# Nanobody mutations against ribonuclease P protein component

The target is ribonuclease P protein component: MPPAVSVCASSGISVLRKRSDFLKAARARRQGAGSMMVQARKRDAGEAEGIRVGFTCSKKVGNAVARNRAKRRLREAARLVLPDMGRPGWDYVLIGRPSDTASRPFDGLLDDLRRALRKLHAPKP

The starting nanobody, numbered sequentially along its chain: QLQLVESGGGLVQAGGSMRLSCAASRNVDYYARGWHRQAPGKQRELVAKISWIRTTYADSVKGRFTISRDNTKNTVYLQMNSLKVEDTAVYYCAAFDVYKEKTYWGQGTQVTVSS

All structures and outcomes here are computed predictions of the binding interface, not measurements.

## CDR1 and CDR2 at the target surface

What happens when the nanobody's CDR1 takes the mutation Tyr30 to Asn?

The mutation is predicted to be harmless but brings no gain, so the starting design remains the parent, the design on which further mutants are built. Packing against target Arg87 gives way to a hydrogen bond with it, apparently an even trade, although binder Trp52 also loses contact with target Ile51.

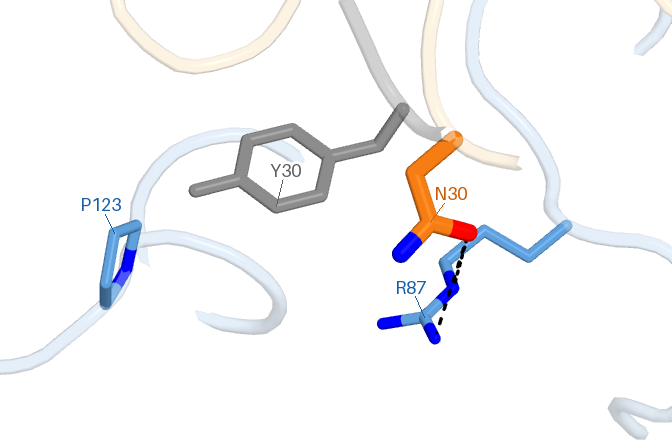
Tyr30 to Asn, with the old side chain in gray, the new one in orange, and target Arg87 and Pro123 in blue. Dashes in these pictures mark polar contacts in a single prediction; the text counts only contacts that most of the models share.

How does Ile53 to Gln, in CDR2, fare?

It is expected to hurt and is dropped. Isoleucine rests against target Ile13 and Pro83, whereas the mutant cannot be placed reliably. A polar amide probably suits this nonpolar patch poorly.

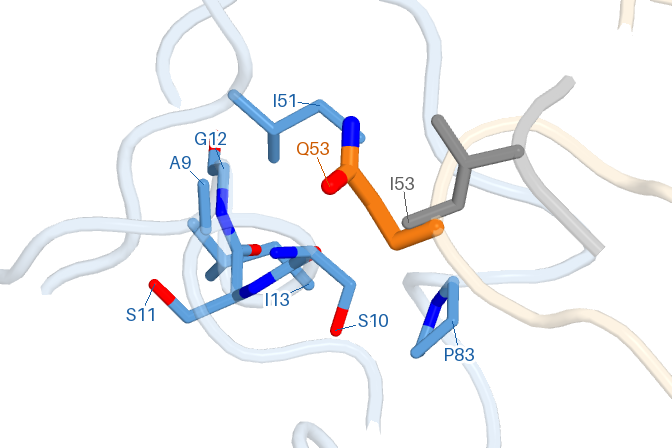
Ile53 to Gln, near target Gly12, Ile13, Ile51 and Pro83.

What comes of pairing Ala32 to Ile in CDR1 with Val98 to Pro in CDR3?

Predicted binding is stronger, and this mutant becomes the parent. Ile32 reaches target Asp84, where alanine made no lasting contact, and Pro98 keeps valine's contact with target Met85. Binder Tyr99 gains a hydrogen bond to target Arg87, while binder Trp52 and Arg54 stop packing against target Ile51 and Asp84, respectively. Added bulk or a stiffer loop could explain the gain, but neither mutation is tested alone.

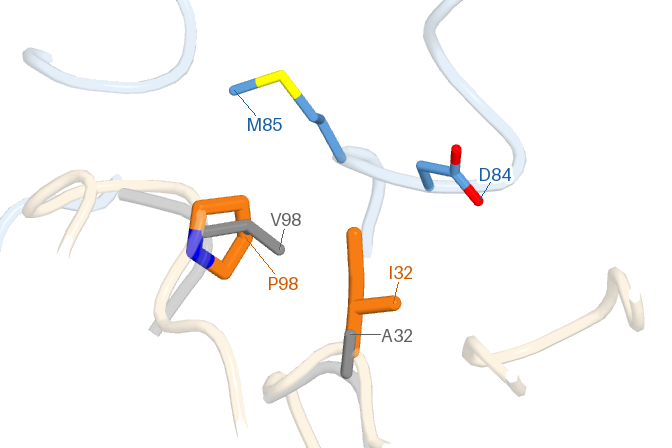
Val98 to Pro and Ala32 to Ile, beside target Asp84 and Met85.

## CDR2 and CDR3 along the target helices

What is the effect of Ile53 to Val in CDR2 together with Tyr99 to His in CDR3?

The result is a large predicted loss, and the parent stays. In the parent, Ile53 touches target Gly12, Ile13 and Pro83. Tyr99 lies among target Met85, Arg87, Arg118 and His121, hydrogen bonding to the Met85 backbone and to Arg87. Smaller side chains may fail to fill these sites, though the mutant has no dependable modelled position to confirm this.

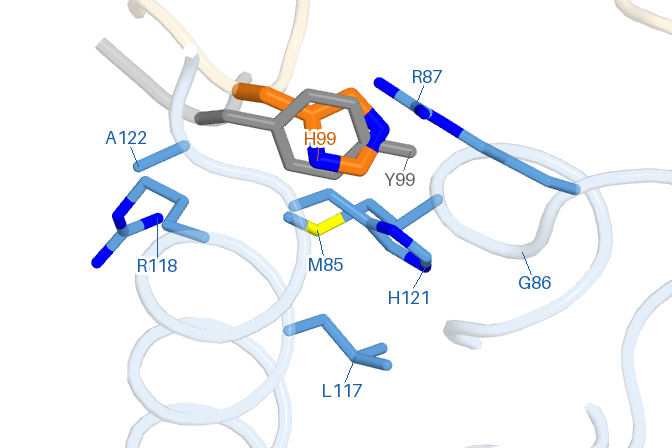
Tyr99 to His, among target Met85, Arg87, Arg118 and His121.

How does the design respond to Trp52 to Asp in CDR2 plus Pro98 to Trp in CDR3?

It is a poorer predicted binder and is set aside. The nanobody docks differently: position 52 leaves target Pro88 for a salt bridge with target Arg104, close to the like charge of target Asp112. Position 98 leaves target Met85 for target Ser35, Met36, Ser58, Gly96 and Arg97. Either losing a ring at 52 or adding one at 98 might disfavor the original arrangement.

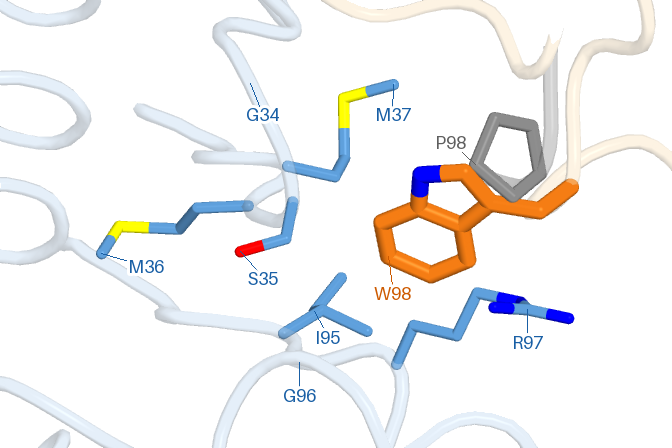
Pro98 to Trp, with the parent overlaid on the mutant's pose, near target Ser35, Met36, Gly96 and Arg97.

What does Ile53 to Leu do in CDR2?

It is predicted to be helpful and is carried forward. Leucine keeps the contacts with target Gly12, Ile13 and Pro83 and adds a hydrogen bond between its own backbone and that of Pro83. Binder Arg54 also packs against target Asp84 again. Moving the branch point outward may let the backbone settle closer while the side chain stays nonpolar.

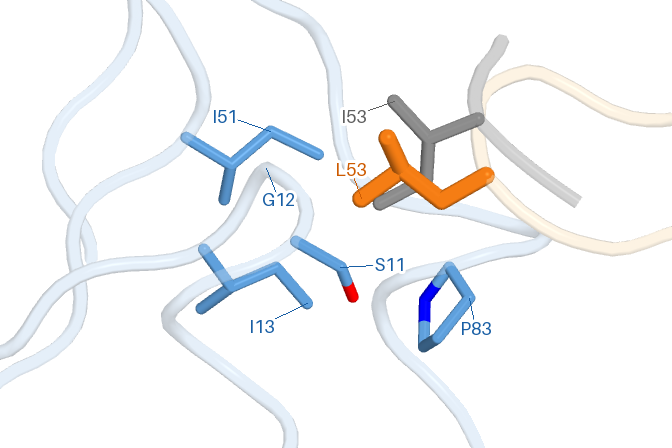
Ile53 to Leu, near target Ser11, Gly12, Ile13 and Pro83.

What follows from Arg33 to Leu in CDR1 combined with Trp52 to Tyr in CDR2?

The pair gives a predicted gain, and both join the parent. Tyr52 keeps tryptophan's contact with target Pro88 and also meets Ile51 on a target strand, while binder Pro98 loses a backbone hydrogen bond to target Arg118. Position 33 has no persistent contact before or after. The smaller ring may fit more neatly, but an indirect contribution from Leu33 is also possible.

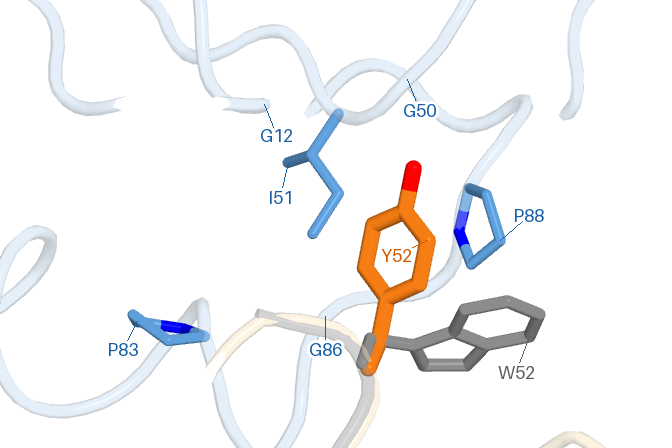
Trp52 to Tyr, near target Gly50, Ile51 and Pro88.

How do Asp97 to Asn and Lys100 to Thr, both in CDR3, turn out?

Together they are expected to help, and this mutant is the new parent. Lysine only grazes target Ala122, whereas threonine sits against target Pro123. Position 97 has no stable target contact in either form. The new packing or the removal of the loop's two charges could be responsible.

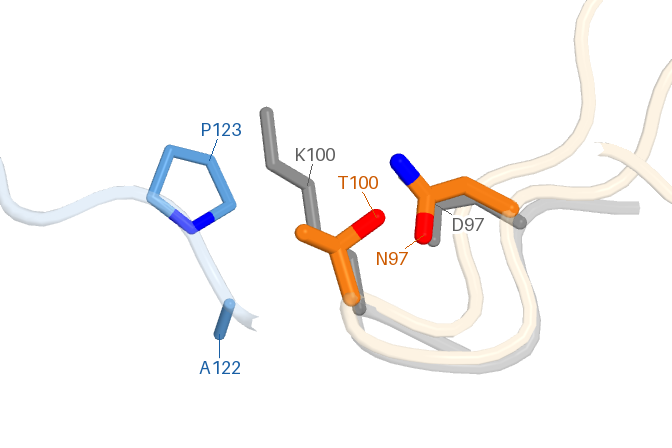
Lys100 to Thr and Asp97 to Asn, with target Ala122 and Pro123.

## Around target Arg87

What does Tyr30 to Asn do in this parent?

Predicted binding is again about the same, and Tyr30 stays. This time asparagine both hydrogen bonds to target Arg87 and packs against it, which seems to compensate for the missing ring.

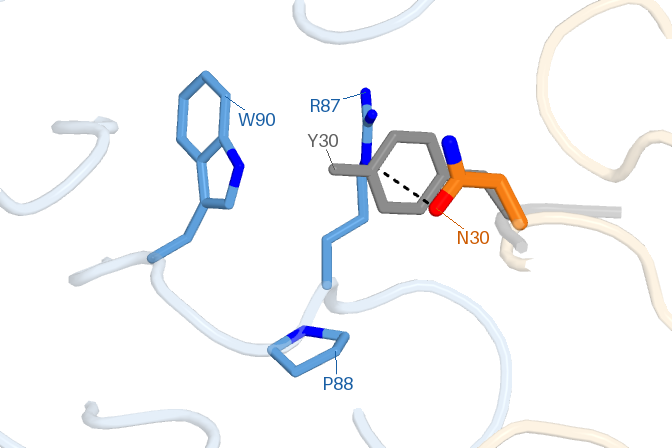
Tyr30 to Asn, near target Arg87, Pro88 and Trp90.

And what of Tyr30 to Gln alongside Tyr99 to Leu?

This is a far poorer predicted binder and is discarded. Tyr30 normally leans on target Arg87, while Tyr99 bonds to the target's Met85 backbone and touches its Met85, Arg87, Arg118, His121 and Ala122. The mutant's placement is uncertain. Leucine lacks both ring and hydroxyl, making position 99 the likelier cause, although Gln30 is not tested separately.

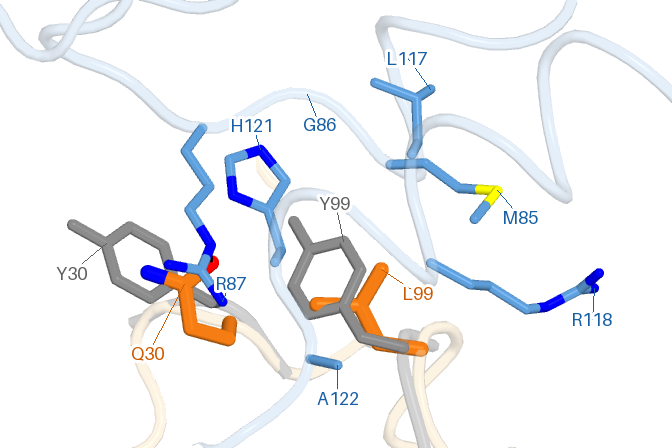
Tyr99 to Leu and Tyr30 to Gln, with target Met85, Arg87, Arg118 and His121.

## Around target Asp84 and Arg118

What happens with Leu53 to Val in CDR2 and Glu101 to Met in CDR3?

Predicted binding is much weaker, so neither is kept. Valine still touches target Ser11, Gly12, Ile13 and Pro83 but loses the backbone bond to Pro83. Methionine lies against target Arg118 but cannot form glutamate's salt bridge. Both losses plausibly matter, despite a new contact between binder Tyr52 and target Gly50.

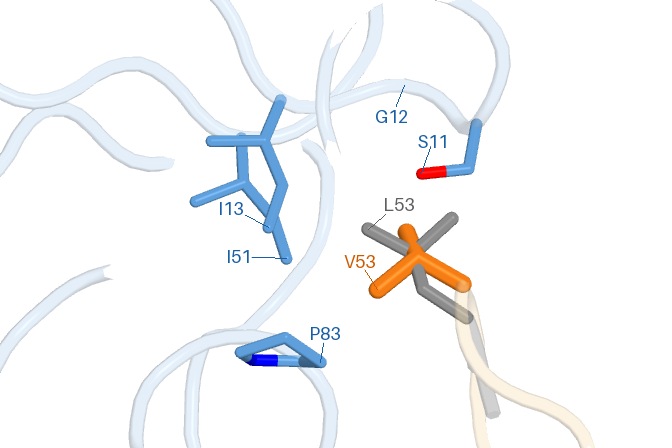
Leu53 to Val, near target Ser11, Gly12, Ile13 and Pro83.

How does Arg54 to Met, in CDR2, affect the design?

It is predicted to be harmful, and the parent keeps Arg54. Arginine forms a salt bridge with target Asp84 and a hydrogen bond to the backbone of target Leu80. Methionine makes neither and rests on target Ser6 and Pro83, as the nanobody shifts and its Leu53 meets target Ala9. Arginine's polar bonds probably help hold CDR2 in place.

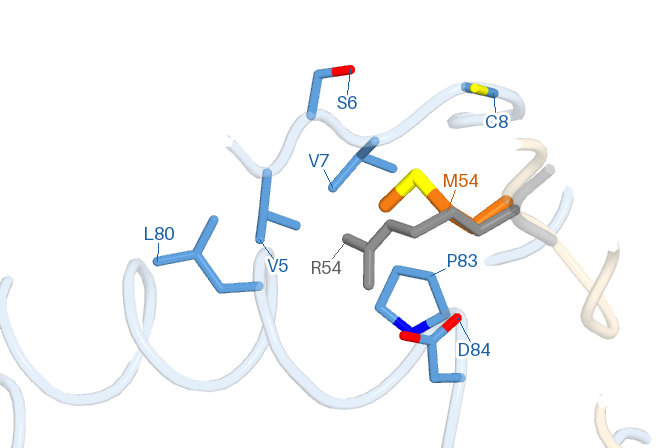
Arg54 to Met, near target Ser6, Leu80, Pro83 and Asp84.

## Across the three CDRs

What does Asp29 to Glu do in CDR1?

It is predicted to be neutral and is not adopted. Aspartate has no regular target contact, and the longer glutamate merely brushes target Pro88, apparently too lightly to matter.

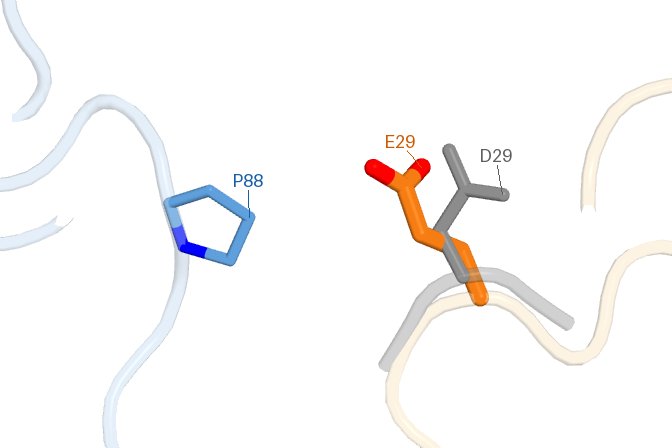
Asp29 to Glu, beside target Pro88.

What results from Leu53 to Asn with Tyr99 to Ser?

The pair is expected to hurt greatly and is dropped. Asn53 touches target Ser11 and bonds to its backbone, but gives up target Gly12, Ile13 and Pro83. Ser99 bonds to target Arg87 and touches target His121, losing most of tyrosine's packing and its bond to target Met85. Binder Tyr52 gains a backbone bond to target Pro83, while binder Arg54 loses packing on target Asp84. The new hydrogen bonds seem unable to replace so much close packing.

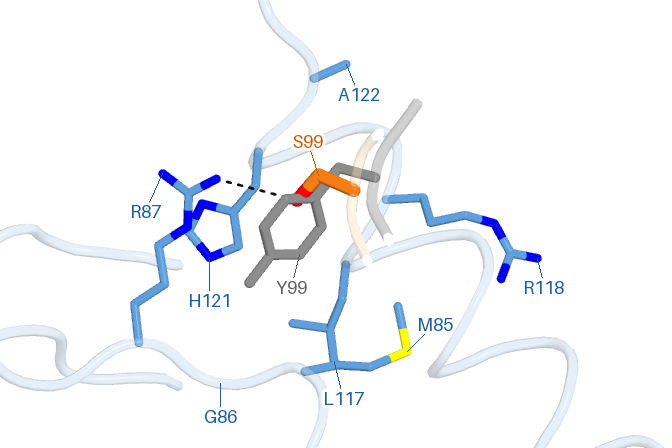
Tyr99 to Ser, among target Met85, Arg87, Arg118 and His121.

How does Phe96 to Tyr, in CDR3, fare?

Predicted binding is essentially unchanged, and Phe96 stays. Neither ring engages the target consistently, so the added hydroxyl presumably has little to offer.

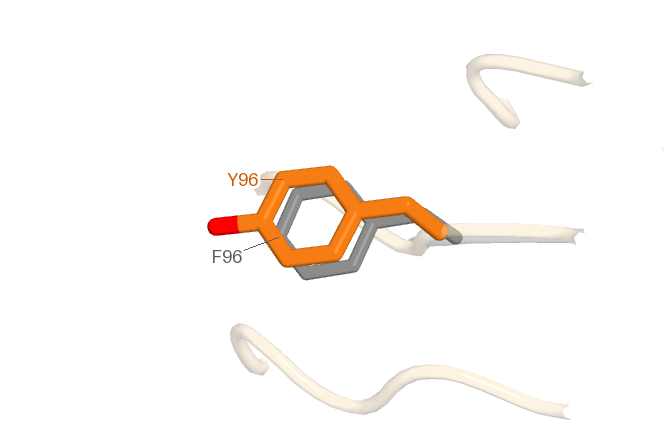
Phe96 to Tyr, with no target residue near enough to draw.

What is the effect of Tyr30 to Lys in CDR1 with Arg54 to Trp in CDR2?

It is a predicted loss, and the parent stands. Lys30 hardly reaches target Arg87, where tyrosine packed, and shares its positive charge. Trp54 covers target Val7, Leu80, Pro83 and Asp84 but lacks arginine's salt bridge and hydrogen bond. That echoes the Met54 mutant, though Lys30 may contribute.

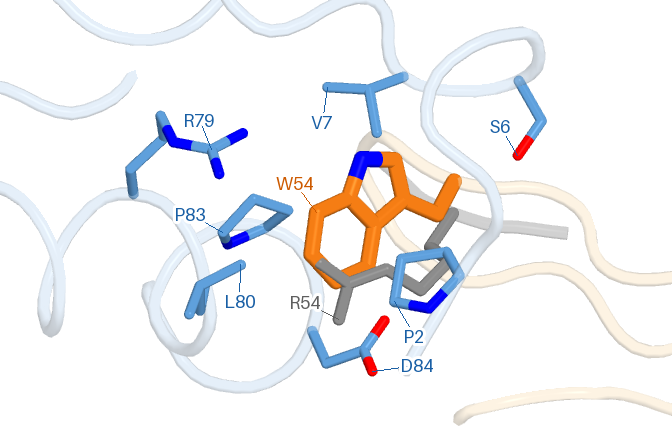
Arg54 to Trp, near target Val7, Leu80, Pro83 and Asp84.

## The whole interface

The best design overall: QLQLVESGGGLVQAGGSMRLSCAASRNVDYYILGWHRQAPGKQRELVAKISYLRTTYADSVKGRFTISRDNTKNTVYLQMNSLKVEDTAVYYCAAFNPYTEKTYWGQGTQVTVSS

It carries Ala32 to Ile, Arg33 to Leu, Trp52 to Tyr, Ile53 to Leu, Asp97 to Asn, Val98 to Pro and Lys100 to Thr. It is a far better predicted binder than the start, with a confidently modelled interface.

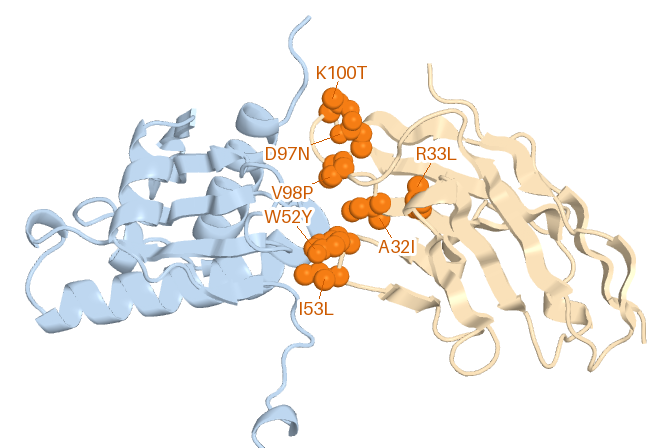
The final complex, with the target pale blue, the binder pale orange and the side chains that differ from the start as orange spheres.

The predictions favor a binder that grips the target's Leu80 to Pro88 stretch with CDR2 and CDR3. In CDR2, that means Ser51 hydrogen bonding to target Pro83 and Asp84, an aromatic ring at 52 against target Ile51 and Pro88, leucine at 53 against target Ile13 and Pro83, and arginine at 54 paired with target Asp84. Single mutations support the choices at 53 and 54, while Ser51 is never varied.

In CDR3, paired mutations point to tyrosine at 99, spanning target Met85 and His121, and an acid at 101 facing target Arg118. Binder Ile32, Pro98 and Thr100 supply surrounding packing, and positions 29, 30 and 96 tolerate the single mutations tried. The predictions disfavor polar side chains at 53, smaller ones at 99, and trading either salt bridge for nonpolar contact.